# Designing a nanobody against the G domain of Era

The target was the G domain of Era, a bacterial GTPase involved in ribosome assembly, from Buchnera aphidicola subsp. Schizaphis graminum.

Target sequence: YCGYIAIVGKPNVGKSTLINEIIENEISITSKKKNTTQKNILGIKTKQLHQFIYVDTPGIYLNNEKDDSFKIIKSSILILFIVDRTVWKTDDEIVLNKIKKNKIPIICVINKIDKILDKSIILPHINFLLKKINPIEIIPISAKKRENIVLLENLIYPYLPN

Starting nanobody (VHH) sequence: QLQLVETGGGLVKPGGSLRLSCVVSGFTPRIYEDAWVRQAPGKELEWVSSIIPSVGYIYYEDSVKGRFTISTDNAKNTLYLQMSSLKPEDTAVYYCARITVNEDGGPLYHWGQGTQVTVSS

Computed backbone of the complex, before any changes:
Amino acid sequence: YCGYIAIVGKPNVGKSTLINEIIENEISITSKKKNTTQKNILGIKTKQLHQFIYVDTPGIYLNNEKDDSFKIIKSSILILFIVDRTVWKTDDEIVLNKIKKNKIPIICVINKIDKILDKSIILPHINFLLKKINPIEIIPISAKKRENIVLLENLIYPYLPN
Amino acid sequence: QLQLVETGGGLVKPGGSLRLSCVVSGFTPRIYEDAWVRQAPGKELEWVSSIIPSVGYIYYEDSVKGRFTISTDNAKNTLYLQMSSLKPEDTAVYYCARITVNEDGGPLYHWGQGTQVTVSS
């Protein structure tokens, strides 16, 4: 049994690094992305009897309406909205407005938290994102340092349908 | 109003360990940050470690990584700092703080009174 998880985020926000770390987490080694023919699939993780299919949505940020990104989002059980540290720009706002219409649960992932030099801005930025996105969860991570990857997986796992 | 009370400071030899506690009383909002901040004699305040429990974020200043561990006990509304492998340069007054977000979206700091940690032969 499987579920689609849409990955929304700017280029270079660390989408591929994050998904690779999730896939290489632990024992179920059959989940690693291999020889995929579908261009948007970032990876597949199998845990016990469940498959999490992580799918990129580049058409959302590139404003390519002919891309299948909107169909992917509509068929997804969950959206991972990945943001870069404390950066929020107009294109993030536009993308958010596009994905909120679908009423699919959003987990906000703040990547590269280890690279924030001024720690005093972290709590205010989290509060800003909570109000802006209204996500079901918000989690700061560092994909490169594998910080909070297991916690992120534990937040995702309950959404896989049985 | 929030009240923060630190305990656990004292005199310890280099290489020793101490555990600081900070009991927080008053209203606890959905999102907040708890921190340990220290001030050595004649020095400015230094952000040692912090935790945002609701999102699992933990920060350590480079000089204390691997030696200090921050944690919380929600049942006791208590913040901890486990310090090990203490060095003379760790001598300071240690303050706990709770940071909340005010109505304008900025940080609002609530401070304890501080506890003295002295690392000396």

The site lay in the C-terminal part of the domain, roughly from target I113 to L151, where helices, a strand and their connecting loops presented a mixture of hydrophobic, polar and charged side chains. Residues are numbered sequentially along each chain, without an antibody numbering scheme.

All structures here were generated by a model, and all effects on binding were predicted from them rather than measured. Each trial made one or two substitutions in the template, meaning the best design up to that point, and was compared with it. The first template was the starting nanobody, which could not be placed on the target with confidence.

## Single positions in the three CDR loops

Trial 1 made G56N in CDR2 and came out about level in the prediction. The asparagine rested against target L151, whereas the starting design had offered no dependable contacts to compare. Gaining a defined pose brought no clear advantage here, and the substitution was not kept.

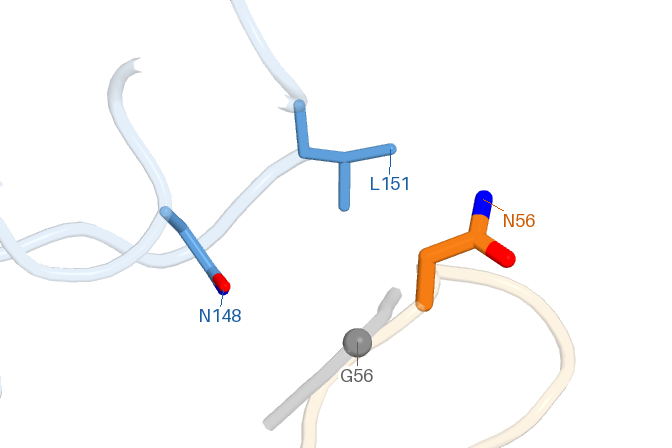
G56N is shown with target N148 and L151, with the old residue in gray, the new side chain in orange and the target's residues in blue. The close-ups each come from a single predicted structure, whose polar contacts are dashed; the text follows the consensus of the predictions, so the two can differ.

Y32M in CDR1, trial 2, came out behind. A flexible thioether replaced an aromatic ring, but neither version had a reliable pose, so contacts could not explain the result. The binder kept Y32.

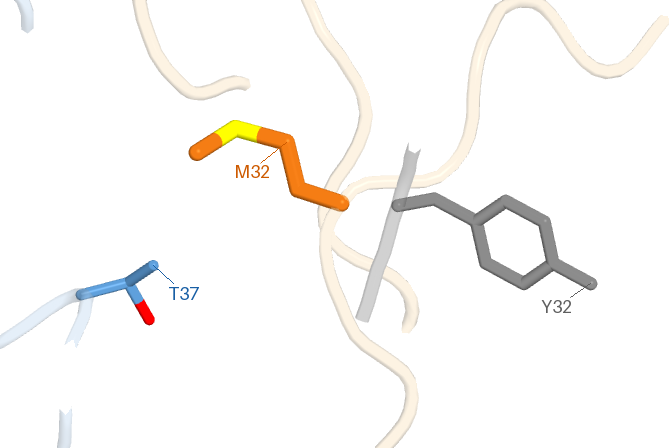
Y32M is shown with target T37, with the old binder laid onto the new pose.

With Y109F in CDR3, trial 3 came out ahead in the prediction. The nanobody now settled into a defined position, with its F109 against target S120. Only a hydroxyl group had been removed, so the smaller ring substituent may have been easier to accommodate in this background, although the uncertain starting pose prevented a direct comparison. This design became the template.

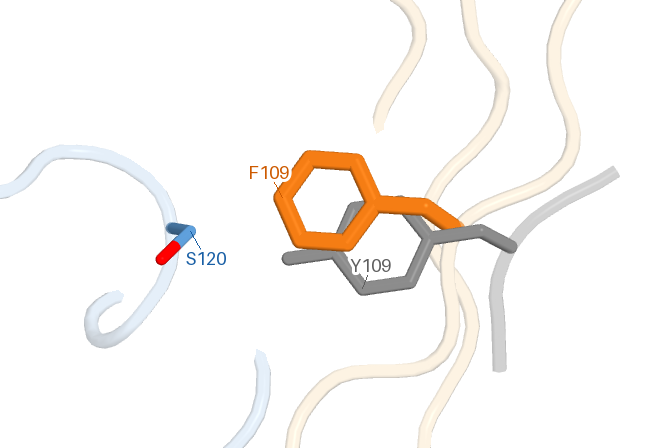
Y109F is shown with target S120.

## CDR3 and the helix around target P124

Trial 4 combined G105L/F109Y, both in CDR3, and fell behind. In the template, G105 had grazed target P124 and F109 had lain against target S120; afterwards, the pose was uncertain again. Undoing the previous gain could have been enough to explain this, so the effect of the leucine itself remained unknown. Neither substitution was retained.

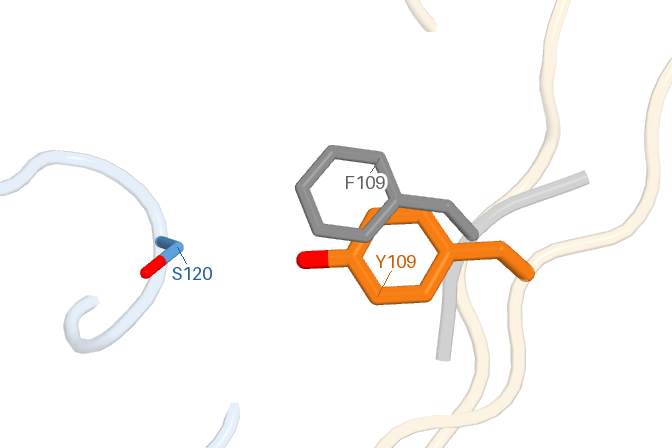
F109Y is shown alongside target S120.

G56N/I99A, in CDR2 and CDR3, left trial 5 far behind in the prediction. The backbone of binder G56 had formed a hydrogen bond to target N148, and binder I99 had packed against target L123. The variant could no longer be placed reliably. Because G56N alone had been neutral, suspicion fell on shortening the isoleucine and giving up a hydrophobic contact. That earlier test had used a different template, however, so the cause was not isolated.

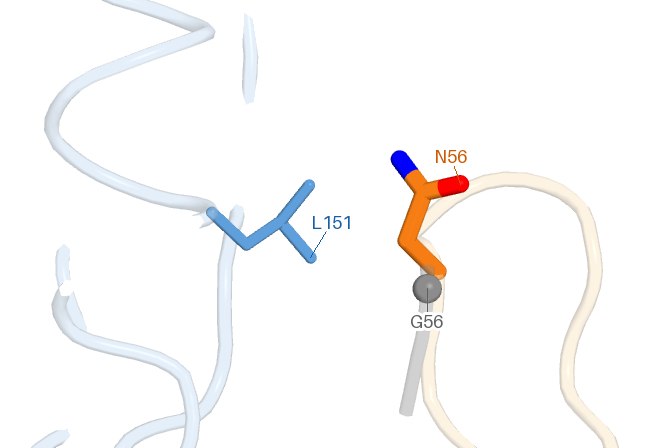
G56N is shown with target L151.

Trial 6 changed a single CDR3 residue, G106L, and also came out far behind. The glycine had only brushed target P124, yet replacing it left no trustworthy pose. Glycine takes little room and permits backbone angles that other residues resist, so the leucine may have crowded the helix or distorted the loop. The template still carried only Y109F.

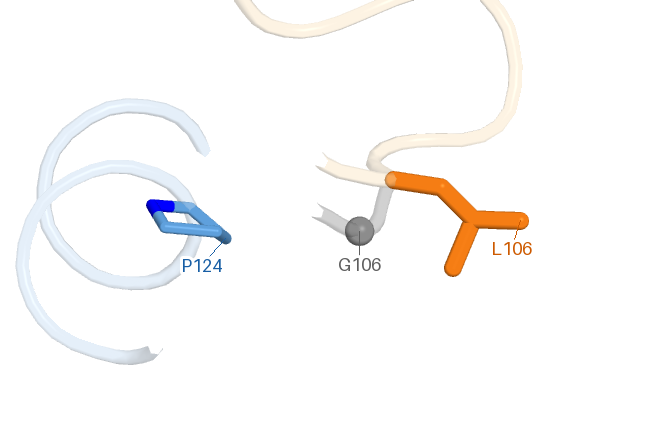
G106L is shown with target P124.

## CDR1 and CDR3 around target K119 and S120

Trial 7 paired substitutions in CDR1 and CDR3, E33Q/F109H, and came out ahead in the prediction. Binder Q33 kept the contact that glutamate had made with target L123 and added a hydrogen bond to the backbone of target K119. Binder H109 stayed against target S120 and now formed a hydrogen bond with it as well.

Both changes made chemical sense. A glutamine amide can donate a hydrogen bond to a backbone carbonyl, which a charged glutamate cannot, and histidine offers a flat ring with nitrogens able to pair with a serine hydroxyl. Their separate contributions were unknown, and both entered the template.

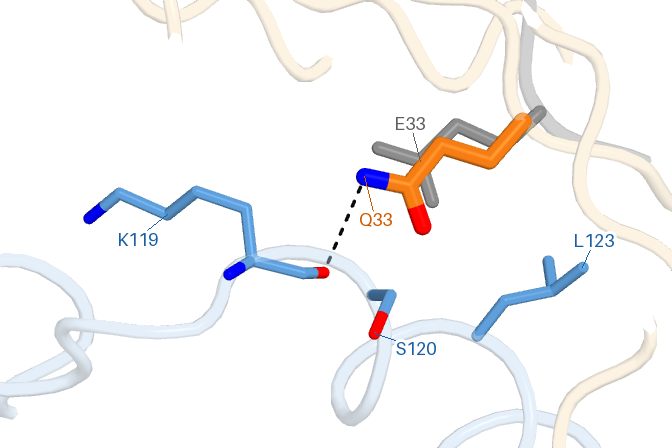
E33Q is shown with target K119, S120 and L123.

The prediction put trial 8, R30S/H109Y, behind the new template. Position 30 in CDR1 had no consistent contact with the target as either arginine or serine. Binder Y109 preserved both the packing and the hydrogen bond at target S120, but the bond from binder Q33 to the target K119 backbone disappeared. The longer tyrosine may have shifted the nanobody, or the serine may have altered CDR1. The pair was dropped.

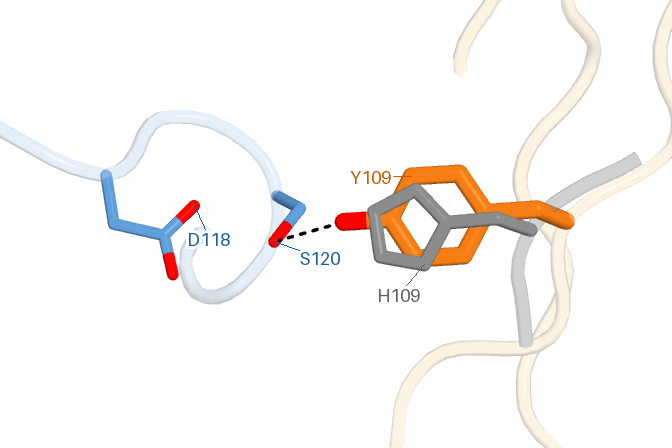
H109Y is shown with target D118 and S120.

In trial 9, the adjacent CDR3 substitutions G106I/P107L came out far behind. Binder P107 had rested on target P124, with G106 just reaching the same residue, and the variant had no dependable pose. Removing a flexible glycine and a rigid proline together could well have reshaped the loop. The result agreed with trial 6 in disfavoring bulk at position 106, but did not establish whether the proline was needed. Both original residues stayed.

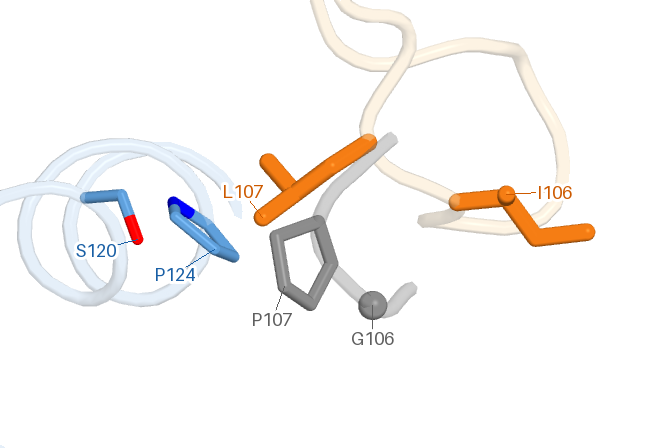
G106I and P107L are shown with target S120 and P124.

## CDR1 and CDR2 between the helix and the strand

Trial 10 introduced I31R/Y57F and finished roughly even with the template, which was retained. In CDR1, I31 had contacted target L123 and N127, while the longer arginine lay against target L130 instead. Binder V101 in CDR3 also traded its contact with target N127 for one with P124. In CDR2, F57 covered the same target residues as the tyrosine had, I113, I122 and P140. This suggested that the ring mattered more than its hydroxyl on that nonpolar patch, although the two substitutions could have offset each other.

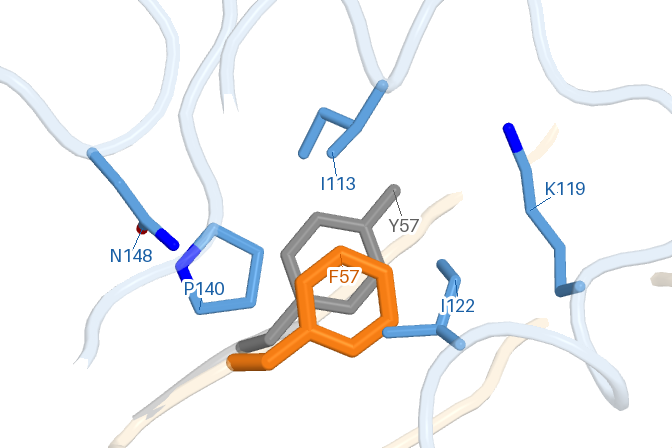
Y57F is shown with target I113, K119, I122, P140 and N148.

G56Y/Y57F, both in CDR2, came out behind in trial 11. Where the glycine had only skimmed target N148 and L151, binder Y56 packed against target E137, I139, L151 and L155 and made a hydrogen bond between its own backbone and that of target I138. Binder F57 again kept its contacts.

Elsewhere, binder V55 lost target P140, binder V101 lost target N127, and framework D62 came near the similarly charged target E147. Accommodating the large ring may have cost more across the interface than it gained locally. The template was unchanged.

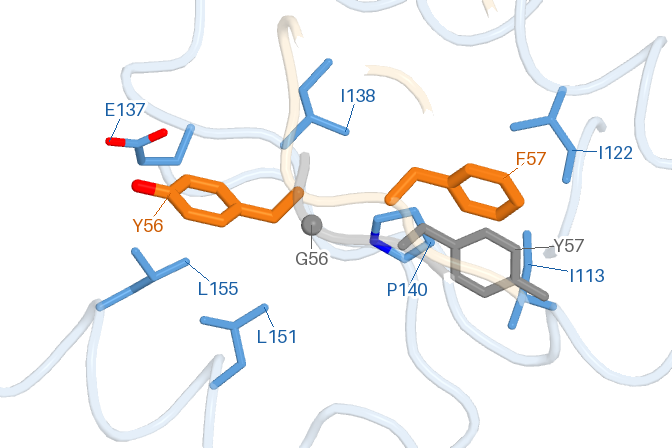
G56Y and Y57F are shown with target I113, I122, E137, I138, P140, L151 and L155.

Trial 12 made two conservative substitutions in CDR1 and CDR2, I31L/V55I, and moved ahead in the prediction. Binder L31 met the same target residues as the isoleucine had, L123 and N127. Binder V55 had touched target I126, I138 and P140, whereas I55 kept only P140. Binder D62 again approached target E147, so that pairing of negative charges did not by itself rule out a gain.

The contacts did not explain the improvement, though a subtly better fit of either aliphatic side chain was possible. Both substitutions were carried forward.

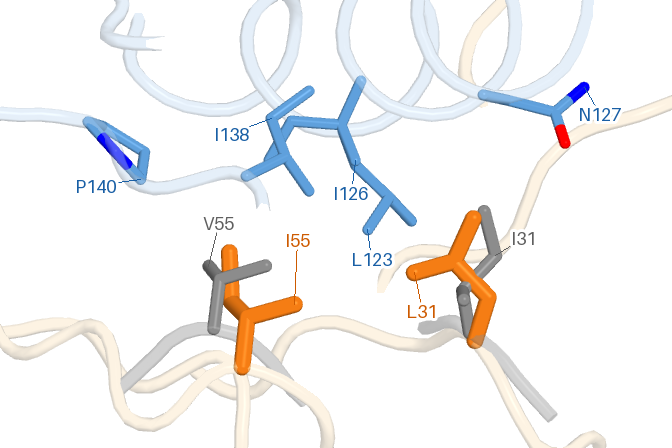
I31L and V55I are shown with target L123, I126, N127, I138 and P140.

At the same two positions, L31V/I55W put trial 13 far behind. The template's contacts from L31 to target L123 and N127, and from I55 to target P140, gave way to an uncertain pose. Valine may have been too short to reach the helix well, or tryptophan too large to sit beside the strand. The trial could not separate these possibilities, and both substitutions were discarded.

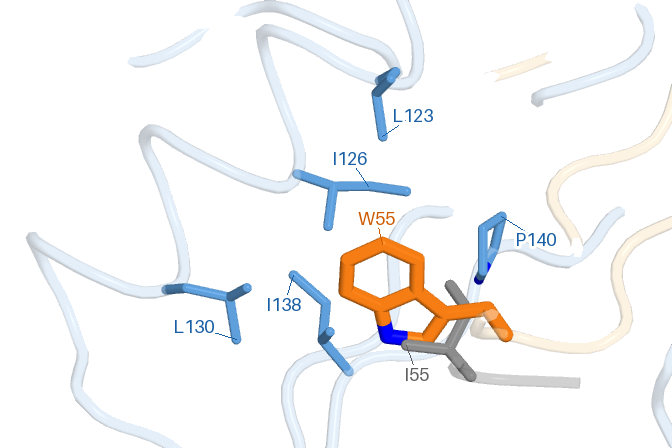
I55W is shown with target L123, I126, L130, I138 and P140.

Trial 14, L31R/Q33E in CDR1, came out far behind in the prediction as well. The arginine again lay on target L130 in place of L123 and N127. Binder E33 still touched target L123 but lacked the hydrogen bond to the target K119 backbone. Binder I52 lost target L123, and binder V101 moved from target N127 to P124.

Arginine at position 31 had been tolerated in trial 10, which pointed toward the loss of glutamine as a cause. Here it replaced leucine in a different template, though, so it may have shared the cost. Neither change was kept.

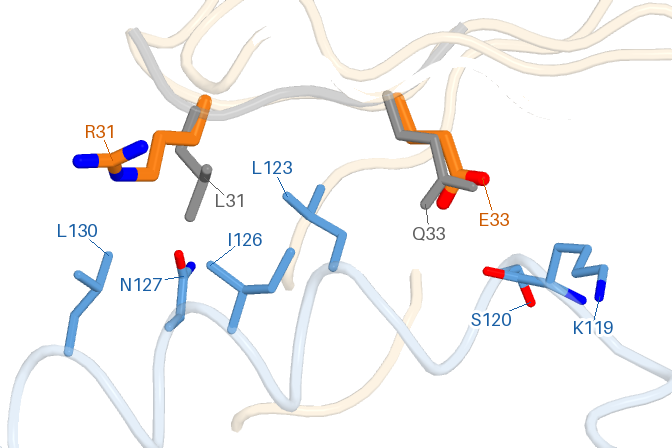
L31R and Q33E are shown with target K119, S120, L123, I126, N127 and L130.

With I55F/I99S in CDR2 and CDR3, trial 15 fell far behind the template. Binder F55 contacted target I126 and L130 instead of P140. Binder I99 had packed against target S120 in this template, while the small, polar serine only grazed target L123. The hydrogen bond from binder Q33 to target K119 was lost, as was the contact between binder P107 and target S120. Adding bulk in one loop while removing it from another seemed to have shifted the interface, though neither substitution was tested alone.

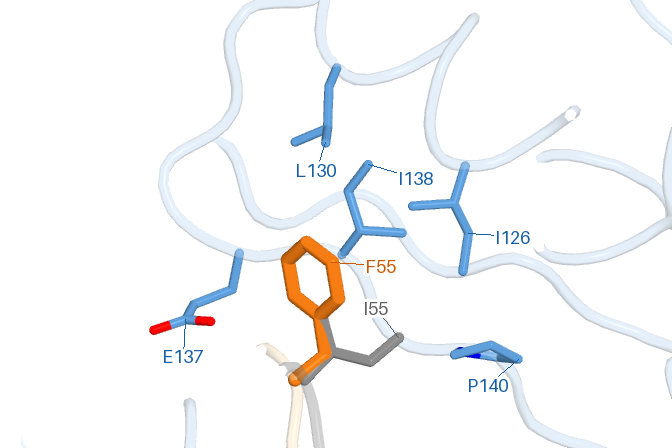
I55F is shown with target I126, L130, E137, I138 and P140.

## The whole interface

The best design was the one from trial 12, which differed from the starting nanobody by I31L/E33Q/V55I/Y109H. It came out far ahead of the start in the prediction, and its interface was modelled with moderate confidence.

Final sequence: QLQLVETGGGLVKPGGSLRLSCVVSGFTPRLYQDAWVRQAPGKELEWVSSIIPSIGYIYYEDSVKGRFTISTDNAKNTLYLQMSSLKPEDTAVYYCARITVNEDGGPLHHWGQGTQVTVSS

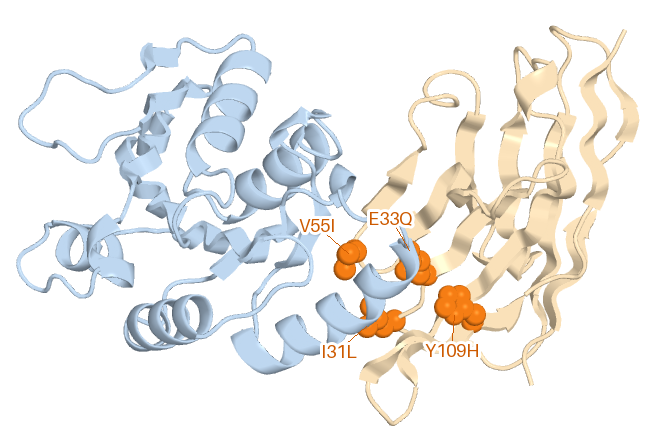
The final complex is shown with the target in pale blue, the binder in pale orange and the side chains that differ from the start as orange spheres.

The predictions favored a binder that covered the target helix from K119 to N127 with nonpolar side chains and well-placed hydrogen bonds. Binder L31, Q33, I52 and V101 gathered around target L123, while binder W47, Y59, I99 and P107 lay along target K119, S120 and P124. The preferred polar combination was glutamine at binder position 33, bonding to the target K119 backbone, and histidine at 109, bonding to target S120.

Medium-sized aliphatic residues were favored at binder positions 31 and 55, with leucine and isoleucine the best pair tried, alongside an aromatic ring at 57 over target I113 and P140. Framework D62 and K65 formed modelled salt bridges with target K145 and E147, respectively, although D62 also sat near E147 and neither binder position was varied.

The predictions argued for keeping binder G106 and Y32. On the weaker evidence of paired substitutions, they also favored avoiding aromatic bulk at binder positions 55 and 56, a small side chain at 99, and a return to glutamate at 33.